# Reading a minibinder interface, one candidate at a time

The starting design is a 94-residue minibinder that lies against a largely helical surface of the KINB signaling pathway activation protein from an unclassified Bacillus.

Target sequence: MNVITTFTEKRRQKQMKYERSVLREVNIEELKRKVQEFFGSTRLTAGLFKNPGILEACYDVALESYLLGANLSKFAHSGEAIESTLKRCEPEETHLIDTLYNFLLYWGAGEEGFYSEALYFQCEQYVRSWWMAGYEKGRRRYKLRLH

Starting design: DEREELYELLSEVSPEAGEIFRERIAKGGEIGRRIFRLLLVFVNNALREMDDEEEREEKSRRLDRLAERFEQAGDSDDADPEVLAQLARAIAEA

Folding the sequences together gives this model.
Amino acid sequence: MNVITTFTEKRRQKQMKYERSVLREVNIEELKRKVQEFFGSTRLTAGLFKNPGILEACYDVALESYLLGANLSKFAHSGEAIESTLKRCEPEETHLIDTLYNFLLYWGAGEEGFYSEALYFQCEQYVRSWWMAGYEKGRRRYKLRLH
Amino acid sequence: DEREELYELLSEVSPEAGEIFRERIAKGGEIGRRIFRLLLVFVNNALREMDDEEEREEKSRRLDRLAERFEQAGDSDDADPEVLAQLARAIAEA
């Protein structure tokens, strides 16, 4: 058995256990509410009922954003400002925003001429909102040293 | 078998989730990371609605043990968009 491989595998298992514990607290009502809050005033609402893939994309990006925030919350305990922590994950956050935006733009617009800047802003705020929720949850769990 | 244990647990907590998973077991499909994540969220919310604290904690521990075994089996991405869509719809309707 390779000792380096065993150490890496133990780290991966600990990380996945942490992620499961953080996900345990995700509220279905909040998941649904944020989709409605950020996208409910657009033609996407009608698409959400007719295209389950749109809901899937929204929920998947929400959970990824939440976990990203939770994983980076450890820097809060060393005194790092949240703005500096956001810079650490800017590429990952931007990737999530772009992924959701491109998916919704392609499948969710319904009509030519849908405002892409408004949609991008909504995707940006949606991802950031979930990131912040995860960051805050992770801060609390680290302080309490929960499994 | 871990798949049968998961099916039994899901059926005890949420017949809807159990039915979605049963179809996948019958077809021999893989349960990947993304499907399992959405499933965890759905099941955990159903567990949160249970009145019996001891039963809720026992089932939550069973789910954690099963999840750990599934995650050790690999890190394949989900390949079945139909199952993902069913779970997302079930969440939206819950």
């Amino acid at each position: 058995m390779n000792v380096i491989t065993t150490f890496t595998e133990k780290r991966r298992q600990k990380q996945m256990k942490y992620e499961r514990s953080v996900l345990r607290e995700v509220n279905i009502e909040e998941l649904k509410r944020k989709v409605q809050e950020f996208f409910g005033s657009t033609r996407l609402t009608a698409g959400l009922f007719k295209n389950p893939g749109i809901l899937e994309a929204c929920y998947d990006v929400a959970l990824e954003s939440y976990l990203l925030g939770a994983n980076l919350s450890k820097f809060a305990h060393s005194g790092e400002a949240i703005e500096s922590t956001l810079k650490r994950c800017e590429p990952e956050e931007t990737h999530l925003i772009d992924t959701l935006y491109n998916f919704l733009l392609y499948w969710g617009a319904g009509e030519e001429g849908f405002y892409s800047e408004a949609l991008y802003f909504q995707c940006e705020q949606y991802v950031r909102s979930w990131w912040m929720a995860g960051y805050e949850k992770g801060r609390r769990r680290y302080k309490l040293r929960l499994h | 078998d871990e798949r049968e244990e998961l099916y039994e647990l899901l059926s005890e907590v949420s017949p809807e989730a159990g039915e979605i998973f049963r179809e996948r077991i019958a077809k021999g499909g893989e349960i990947g990371r993304r499907i399992f994540r959405l499933l965890l969220v759905f099941v955990n919310n159903a567990l949160r609605e249970m009145d019996d604290e001891e039963e809720r904690e026992e089932k939550s521990r069973r789910l954690d043990r099963l999840a750990e075994r599934f995650e050790q089996a690999g890190d394949s991405d989900d390949a079945d968009p139909e199952v993902l869509a069913q779970l997302a719809r079930a969440i939206a309707e819950a």

The binder's helix 3 runs through the middle of the interface, setting V41 against target V26 and L63 while R33, R34 and R37 pair with acidic target side chains. Helix 4 faces a basic stretch, where binder D64 and E71 form salt bridges with target R20. Helix 5 lies along target P52, L55, E56, Y59 and I28.

Every structure and binding change here is a computer prediction, not a measurement. Each candidate is built from, and compared with, the best design so far, called the baseline.

## Helix 3 and its surroundings

Q: Does the pair of substitutions L40K and V41M damage binding to the target?

A: It does; predicted binding suffers badly. In the baseline, binder L40 rests against target R20, and V41 against target V26 and L63. The candidate cannot be placed reliably on the target, so its contacts are unknown. Lysine may be repelled by R20, or methionine may be too long for valine's space, but the two effects cannot be separated. The starting design remains the baseline.

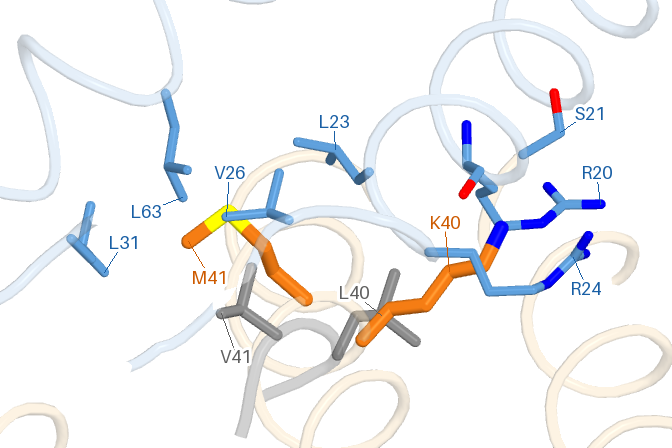
L40K and V41M, laid onto the baseline's pose near target R20, V26 and L63, with old side chains gray, new ones orange and target residues blue. Dashes in these pictures mark polar contacts in a single prediction; the text counts only contacts that most of the models share.

Q: Do R34E and F42L together do anything to binding at all?

A: Yes, they are predicted to strengthen it. Binder R34 gives up salt bridges with target E56 and D60, and the new glutamate sits near the equally negative D60, which would normally be unfavorable. Position 42 only grazes target I28 with either side chain, while binder V41 gains contact with I28. That closer fit may help, but the contacts do not really explain the gain, and neither substitution can claim it alone. Both enter the baseline.

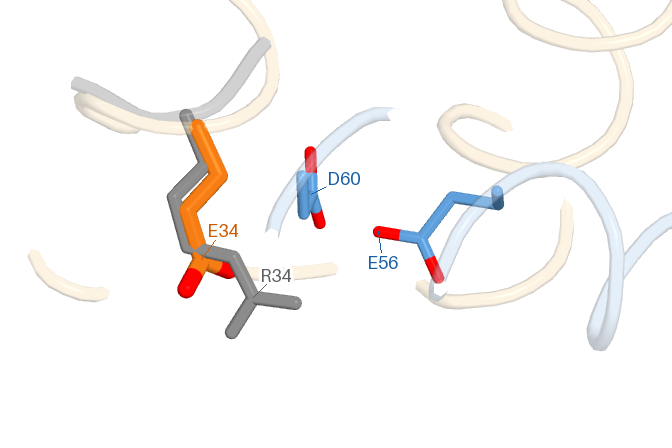
R34E beside target E56 and D60.

Q: Is N44Q deleterious to binding of the target?

A: Yes, the model finds it deleterious. Binder residue 44 leans on target R24 both before and after, so no lost contact accounts for the drop. Glutamine is asparagine lengthened by one carbon, which suggests that this spot suits the shorter amide. N44 stays.

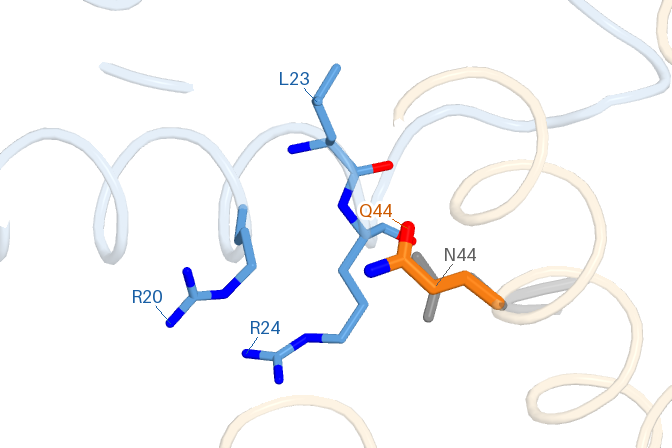
N44Q with target R20, L23 and R24.

Q: Would the R48L and D64I variant hurt the binder's grip on the target?

A: Yes, it is expected to weaken the grip severely. Binder R48 donates hydrogen bonds to the backbone of target R24 and V26, and binder D64, on helix 4, forms salt bridges with target R20 and R24. Leucine and isoleucine side chains can do neither job, and the model finds no dependable bound arrangement. At least one of these polar anchors probably matters a great deal. Both are kept.

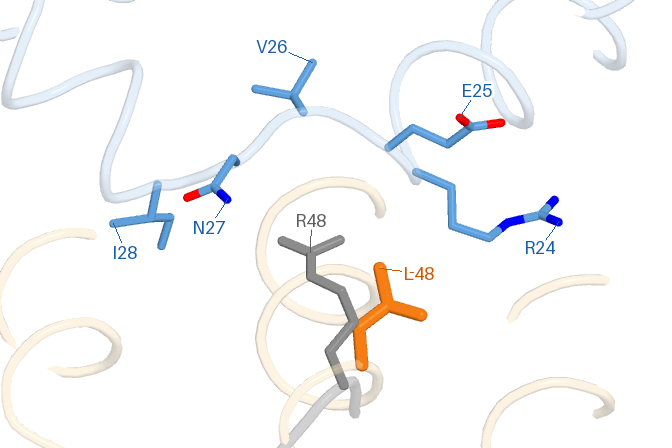
R48L, laid onto the baseline's pose, beside target R24 through I28.

## The flanks, along helices 4 and 5

Q: By best estimate, does Q72N strengthen, weaken or preserve binding?

A: It preserves binding, by this computed estimate. Binder Q72 on helix 4 touches target Q13, and the shorter asparagine still reaches it. This contact seems to accept either amide. With nothing gained, the baseline keeps Q72.

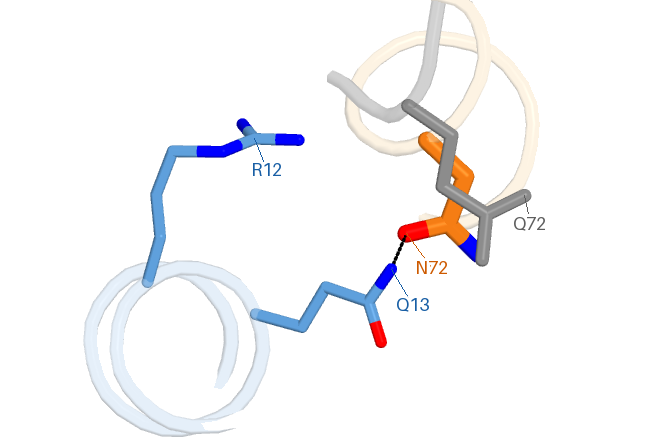
Q72N near target R12 and Q13.

Q: Would I91M strengthen how the binder grips the target?

A: No, it weakens the modelled grip. Binder I91 on helix 5 nestles against target I28 and Y59, and methionine meets the same partners. The difference may lie in shape: isoleucine is branched and fairly rigid, whereas methionine has more flexibility to give up when it settles against a surface. I91 stays.

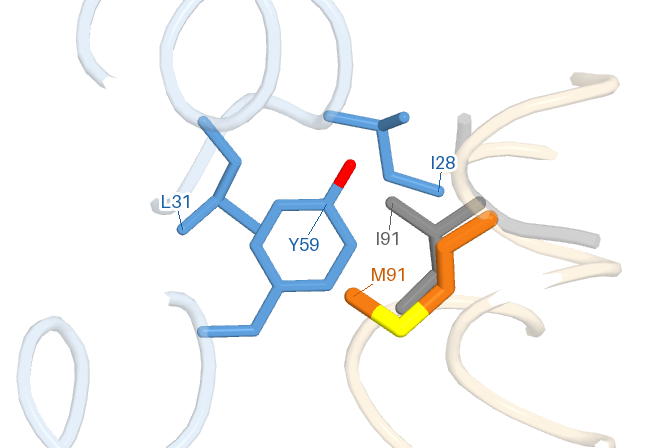
I91M among target I28, L31 and Y59.

## Across the basic and acidic patches

Q: Does combining L40W with A67R damage binding?

A: It does; computed binding falls sharply. Binder L40 and A67 both start against target R20. The tryptophan hydrogen-bonds to the R20 backbone and touches target L23, while the new arginine brings its positive charge up to R20's own. Binder V41 and N45 gain contacts around target V26 and N27, but binder D64 loses its salt bridge with R20, and E71 its backbone hydrogen bond with target R12. Crowding, repulsion or both plausibly unsettle helix 4. Neither substitution is kept.

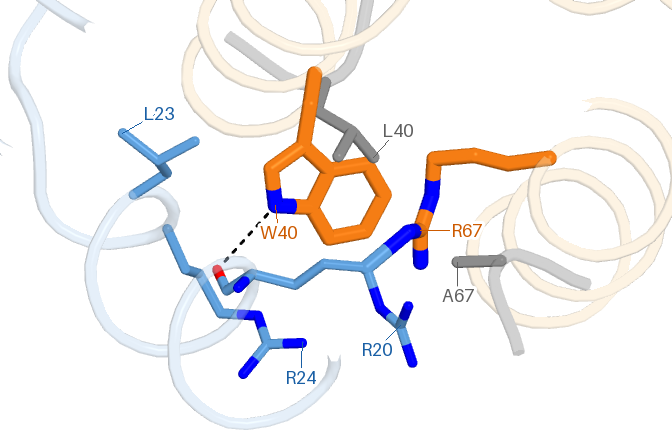
L40W and A67R around target R20, L23 and R24.

Q: Do R37V and A85R do anything to binding at all?

A: Not really; the pair is predicted to be neutral. Binder R37 forms salt bridges with target E19 and E64 and touches L23. Valine gives up the bridges but lies against target L23 and L63, and binder R33 picks up a bridge to E64. On helix 5, R85 keeps alanine's contact with target P52 and adds G53, while binder A88 loses touch with target L55. Gains and losses may simply cancel, and the baseline is unchanged.

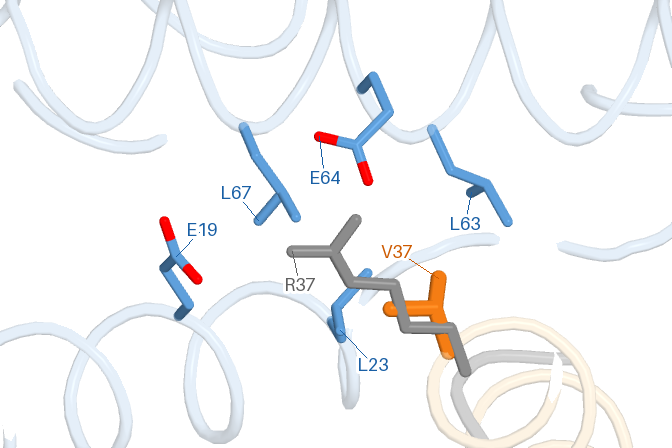
R37V with target E19, L23, L63, E64 and L67.

Q: Are L38R and A85E, taken together, deleterious to binding?

A: Yes, they are predicted to be deleterious. Binder L38 only skims target E56, Y59, D60 and L63, whereas arginine presses against E56 and D60 and forms a salt bridge with the latter. Binder V41 and N45 also gain contacts around target V26 and N27. Helix 5, however, loosens: E85 no longer holds target P52, A88 loses target Y59, and I91 and the terminal A94 lose target I28. The new salt bridge apparently cannot repay that lost packing, whichever substitution causes it. Both are dropped.

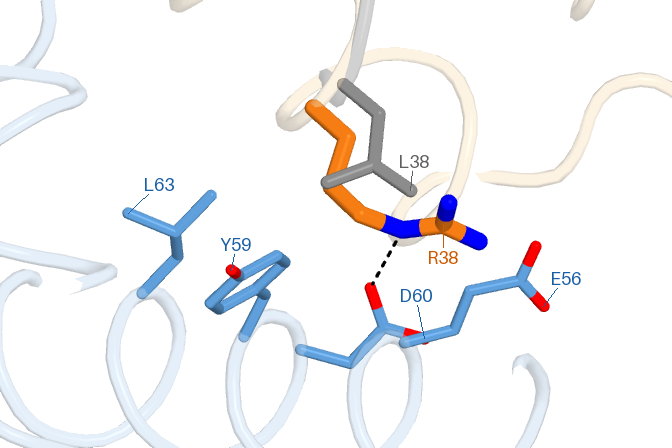
L38R facing target E56, Y59, D60 and L63.

Q: Would the L40Q and A85R variant hurt the binder's grip?

A: No, predicted binding holds steady. Binder Q40 trades leucine's contact with target R20 for a hydrogen bond to that residue's backbone, and binder R85 again extends alanine's contact with target P52 to G53. Position 40 therefore seems not to require a hydrophobic side chain. The baseline stays as it is.

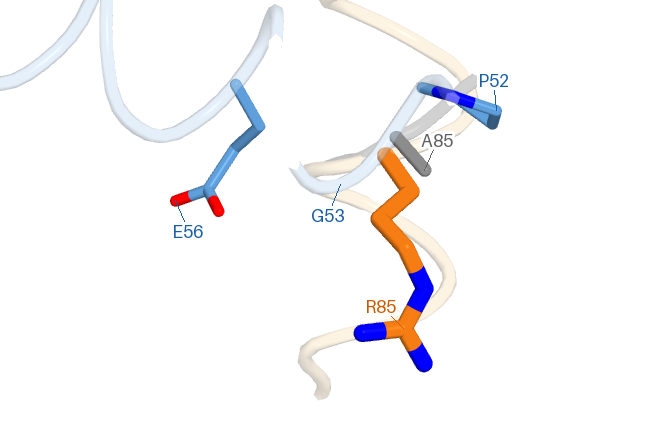
A85R near target P52, G53 and E56.

## The C-terminus and the end of helix 4

Q: What is the best estimate for A94L: stronger, weaker or preserved binding?

A: Weaker, by the model's estimate. The binder's last residue touches target I28 whether it is alanine or leucine. The extra bulk finds no new partner, and the contacts give no clear reason for the loss. A94 is retained.

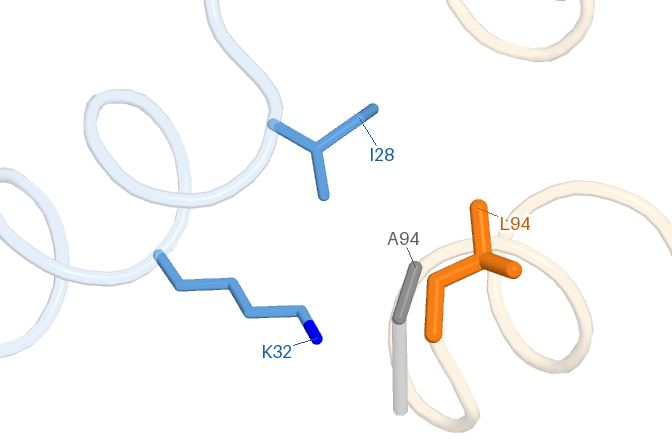
A94L beside target I28 and K32.

Q: Would E71Q strengthen how the binder grips the target?

A: Yes, it strengthens predicted binding. Binder E71 touches target M16, forms a salt bridge with R20 and makes a backbone hydrogen bond with R12. Glutamine keeps the M16 contact and hydrogen-bonds to R20, although the R12 bond is not seen in this model. A neutral amide costs less to take out of water than a carboxylate, which may matter next to methionine, especially as binder D64 already offers R20 a countercharge. E71Q joins the baseline.

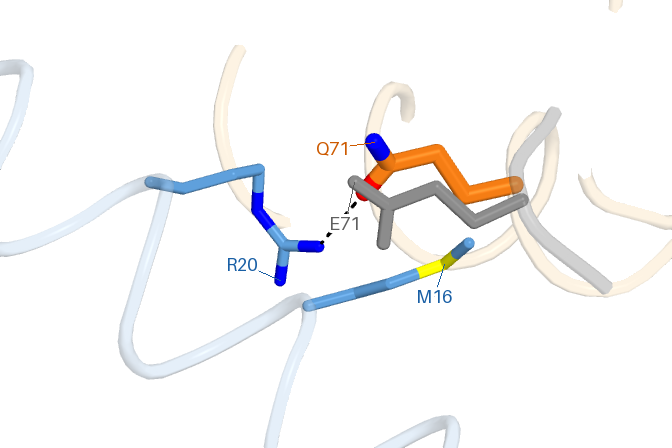
E71Q with target M16 and R20.

Q: Does G74S damage binding to the target?

A: It doesn't; modelled binding improves. Binder G74, in the loop after helix 4, just brushes target R12, and serine makes no lasting contact with the target at all. Its neighbor, binder D75, now forms a salt bridge with R12. The benefit is probably indirect, with serine restricting a flexible loop so that the aspartate points toward the arginine. G74S is carried forward.

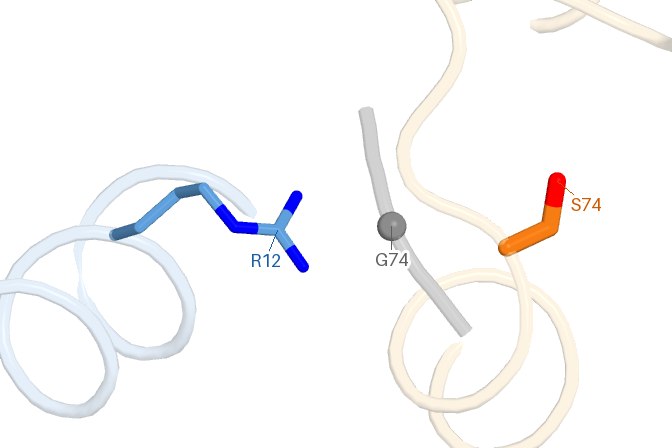
G74S near target R12.

## Helices 3 and 5 against the target

Q: On this baseline, which carries E71Q and G74S, does N44Q do anything to binding at all?

A: Yes, it is predicted to weaken it greatly. Binder Q44 keeps asparagine's contact with target R24 and even adds a hydrogen bond to its backbone, so the contacts again fail to explain the loss. With glutamine losing in both backgrounds, the likeliest reading is that the longer side chain fits poorly, whatever bond it makes. N44 stays.

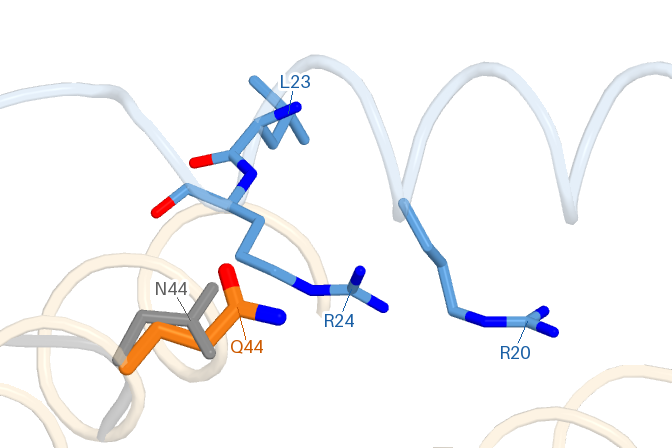
N44Q in the updated baseline, with target R20, L23 and R24.

Q: Is L40M deleterious to binding of the target?

A: No, it is computed to be neutral. Binder M40 lets go of the contact that leucine makes with target R20, but binder F36 now lies against that arginine, perhaps compensating. As with glutamine, position 40 appears to accept an uncharged side chain of moderate size. The baseline keeps L40.

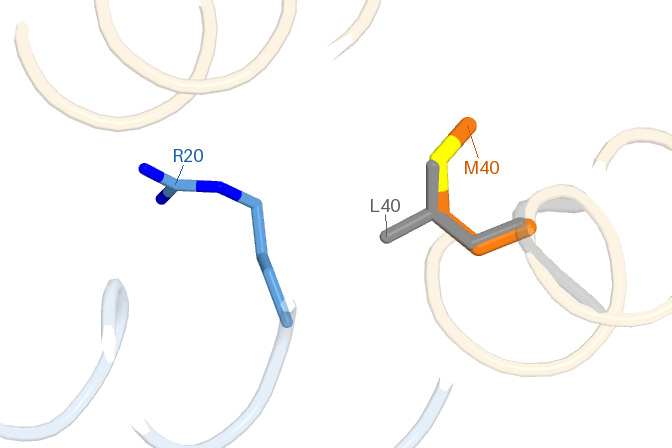
L40M near target R20.

Q: Would the L84F variant hurt the binder's grip on the target?

A: Yes, the predicted grip weakens drastically. Binder residue 84, on helix 5, rests on target E56 with either side chain, and binder L38 gains contact with target L63. Nothing there accounts for so large a loss, though a rigid aromatic ring may fit badly where leucine sits. L84 stays.

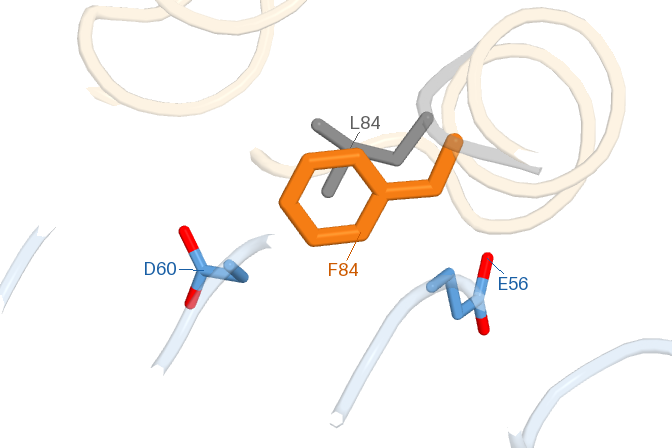
L84F beside target E56 and D60.

## The whole interface

The best design carries R34E, F42L, E71Q and G74S. It is predicted to bind far better than the start, and its interface is modelled with confidence.

Final design: DEREELYELLSEVSPEAGEIFRERIAKGGEIGREIFRLLLVLVNNALREMDDEEEREEKSRRLDRLAERFQQASDSDDADPEVLAQLARAIAEA

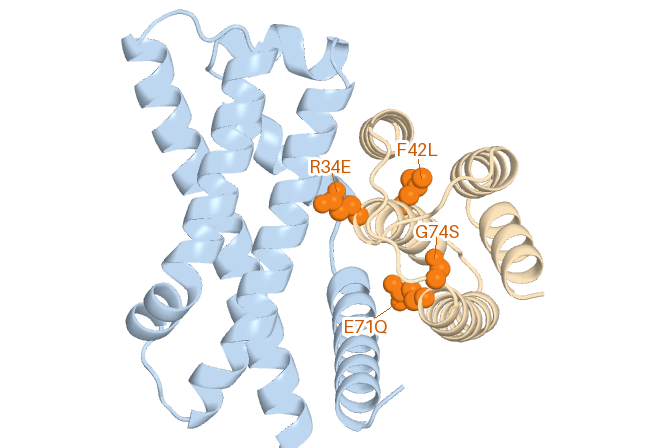
The final complex, with the target pale blue, the binder pale orange and the side chains that differ from the start as orange spheres.

Along the target's basic stretch, the predictions favor acidic and neutral polar partners: binder D64 for target R20 and R24, Q71 for target M16 and R20, and D75, apparently helped by S74, for target R12. They also favor keeping binder R48 to hydrogen-bond with the backbone of target R24 and V26, and the short amide of N44 against R24.

On the hydrophobic surface around target I28, L55, Y59 and L63, they favor compact aliphatic side chains at binder V41, A88, I91 and A94, with leucine at 84 beside target E56. Binder positions 37, 40, 72 and 85 allow some variation. The target's acidic patch does not seem to demand positive partners, since the best design places binder E34 near target E56, D60 and E64.

The predictions argue against Q44, F84, M91 and L94 in the binder. On the weaker evidence of paired substitutions, they also argue against adding positive charge or great bulk beside target R20, making binder positions 48 and 64 hydrophobic, and gaining a salt bridge at the expense of helix 5's packing.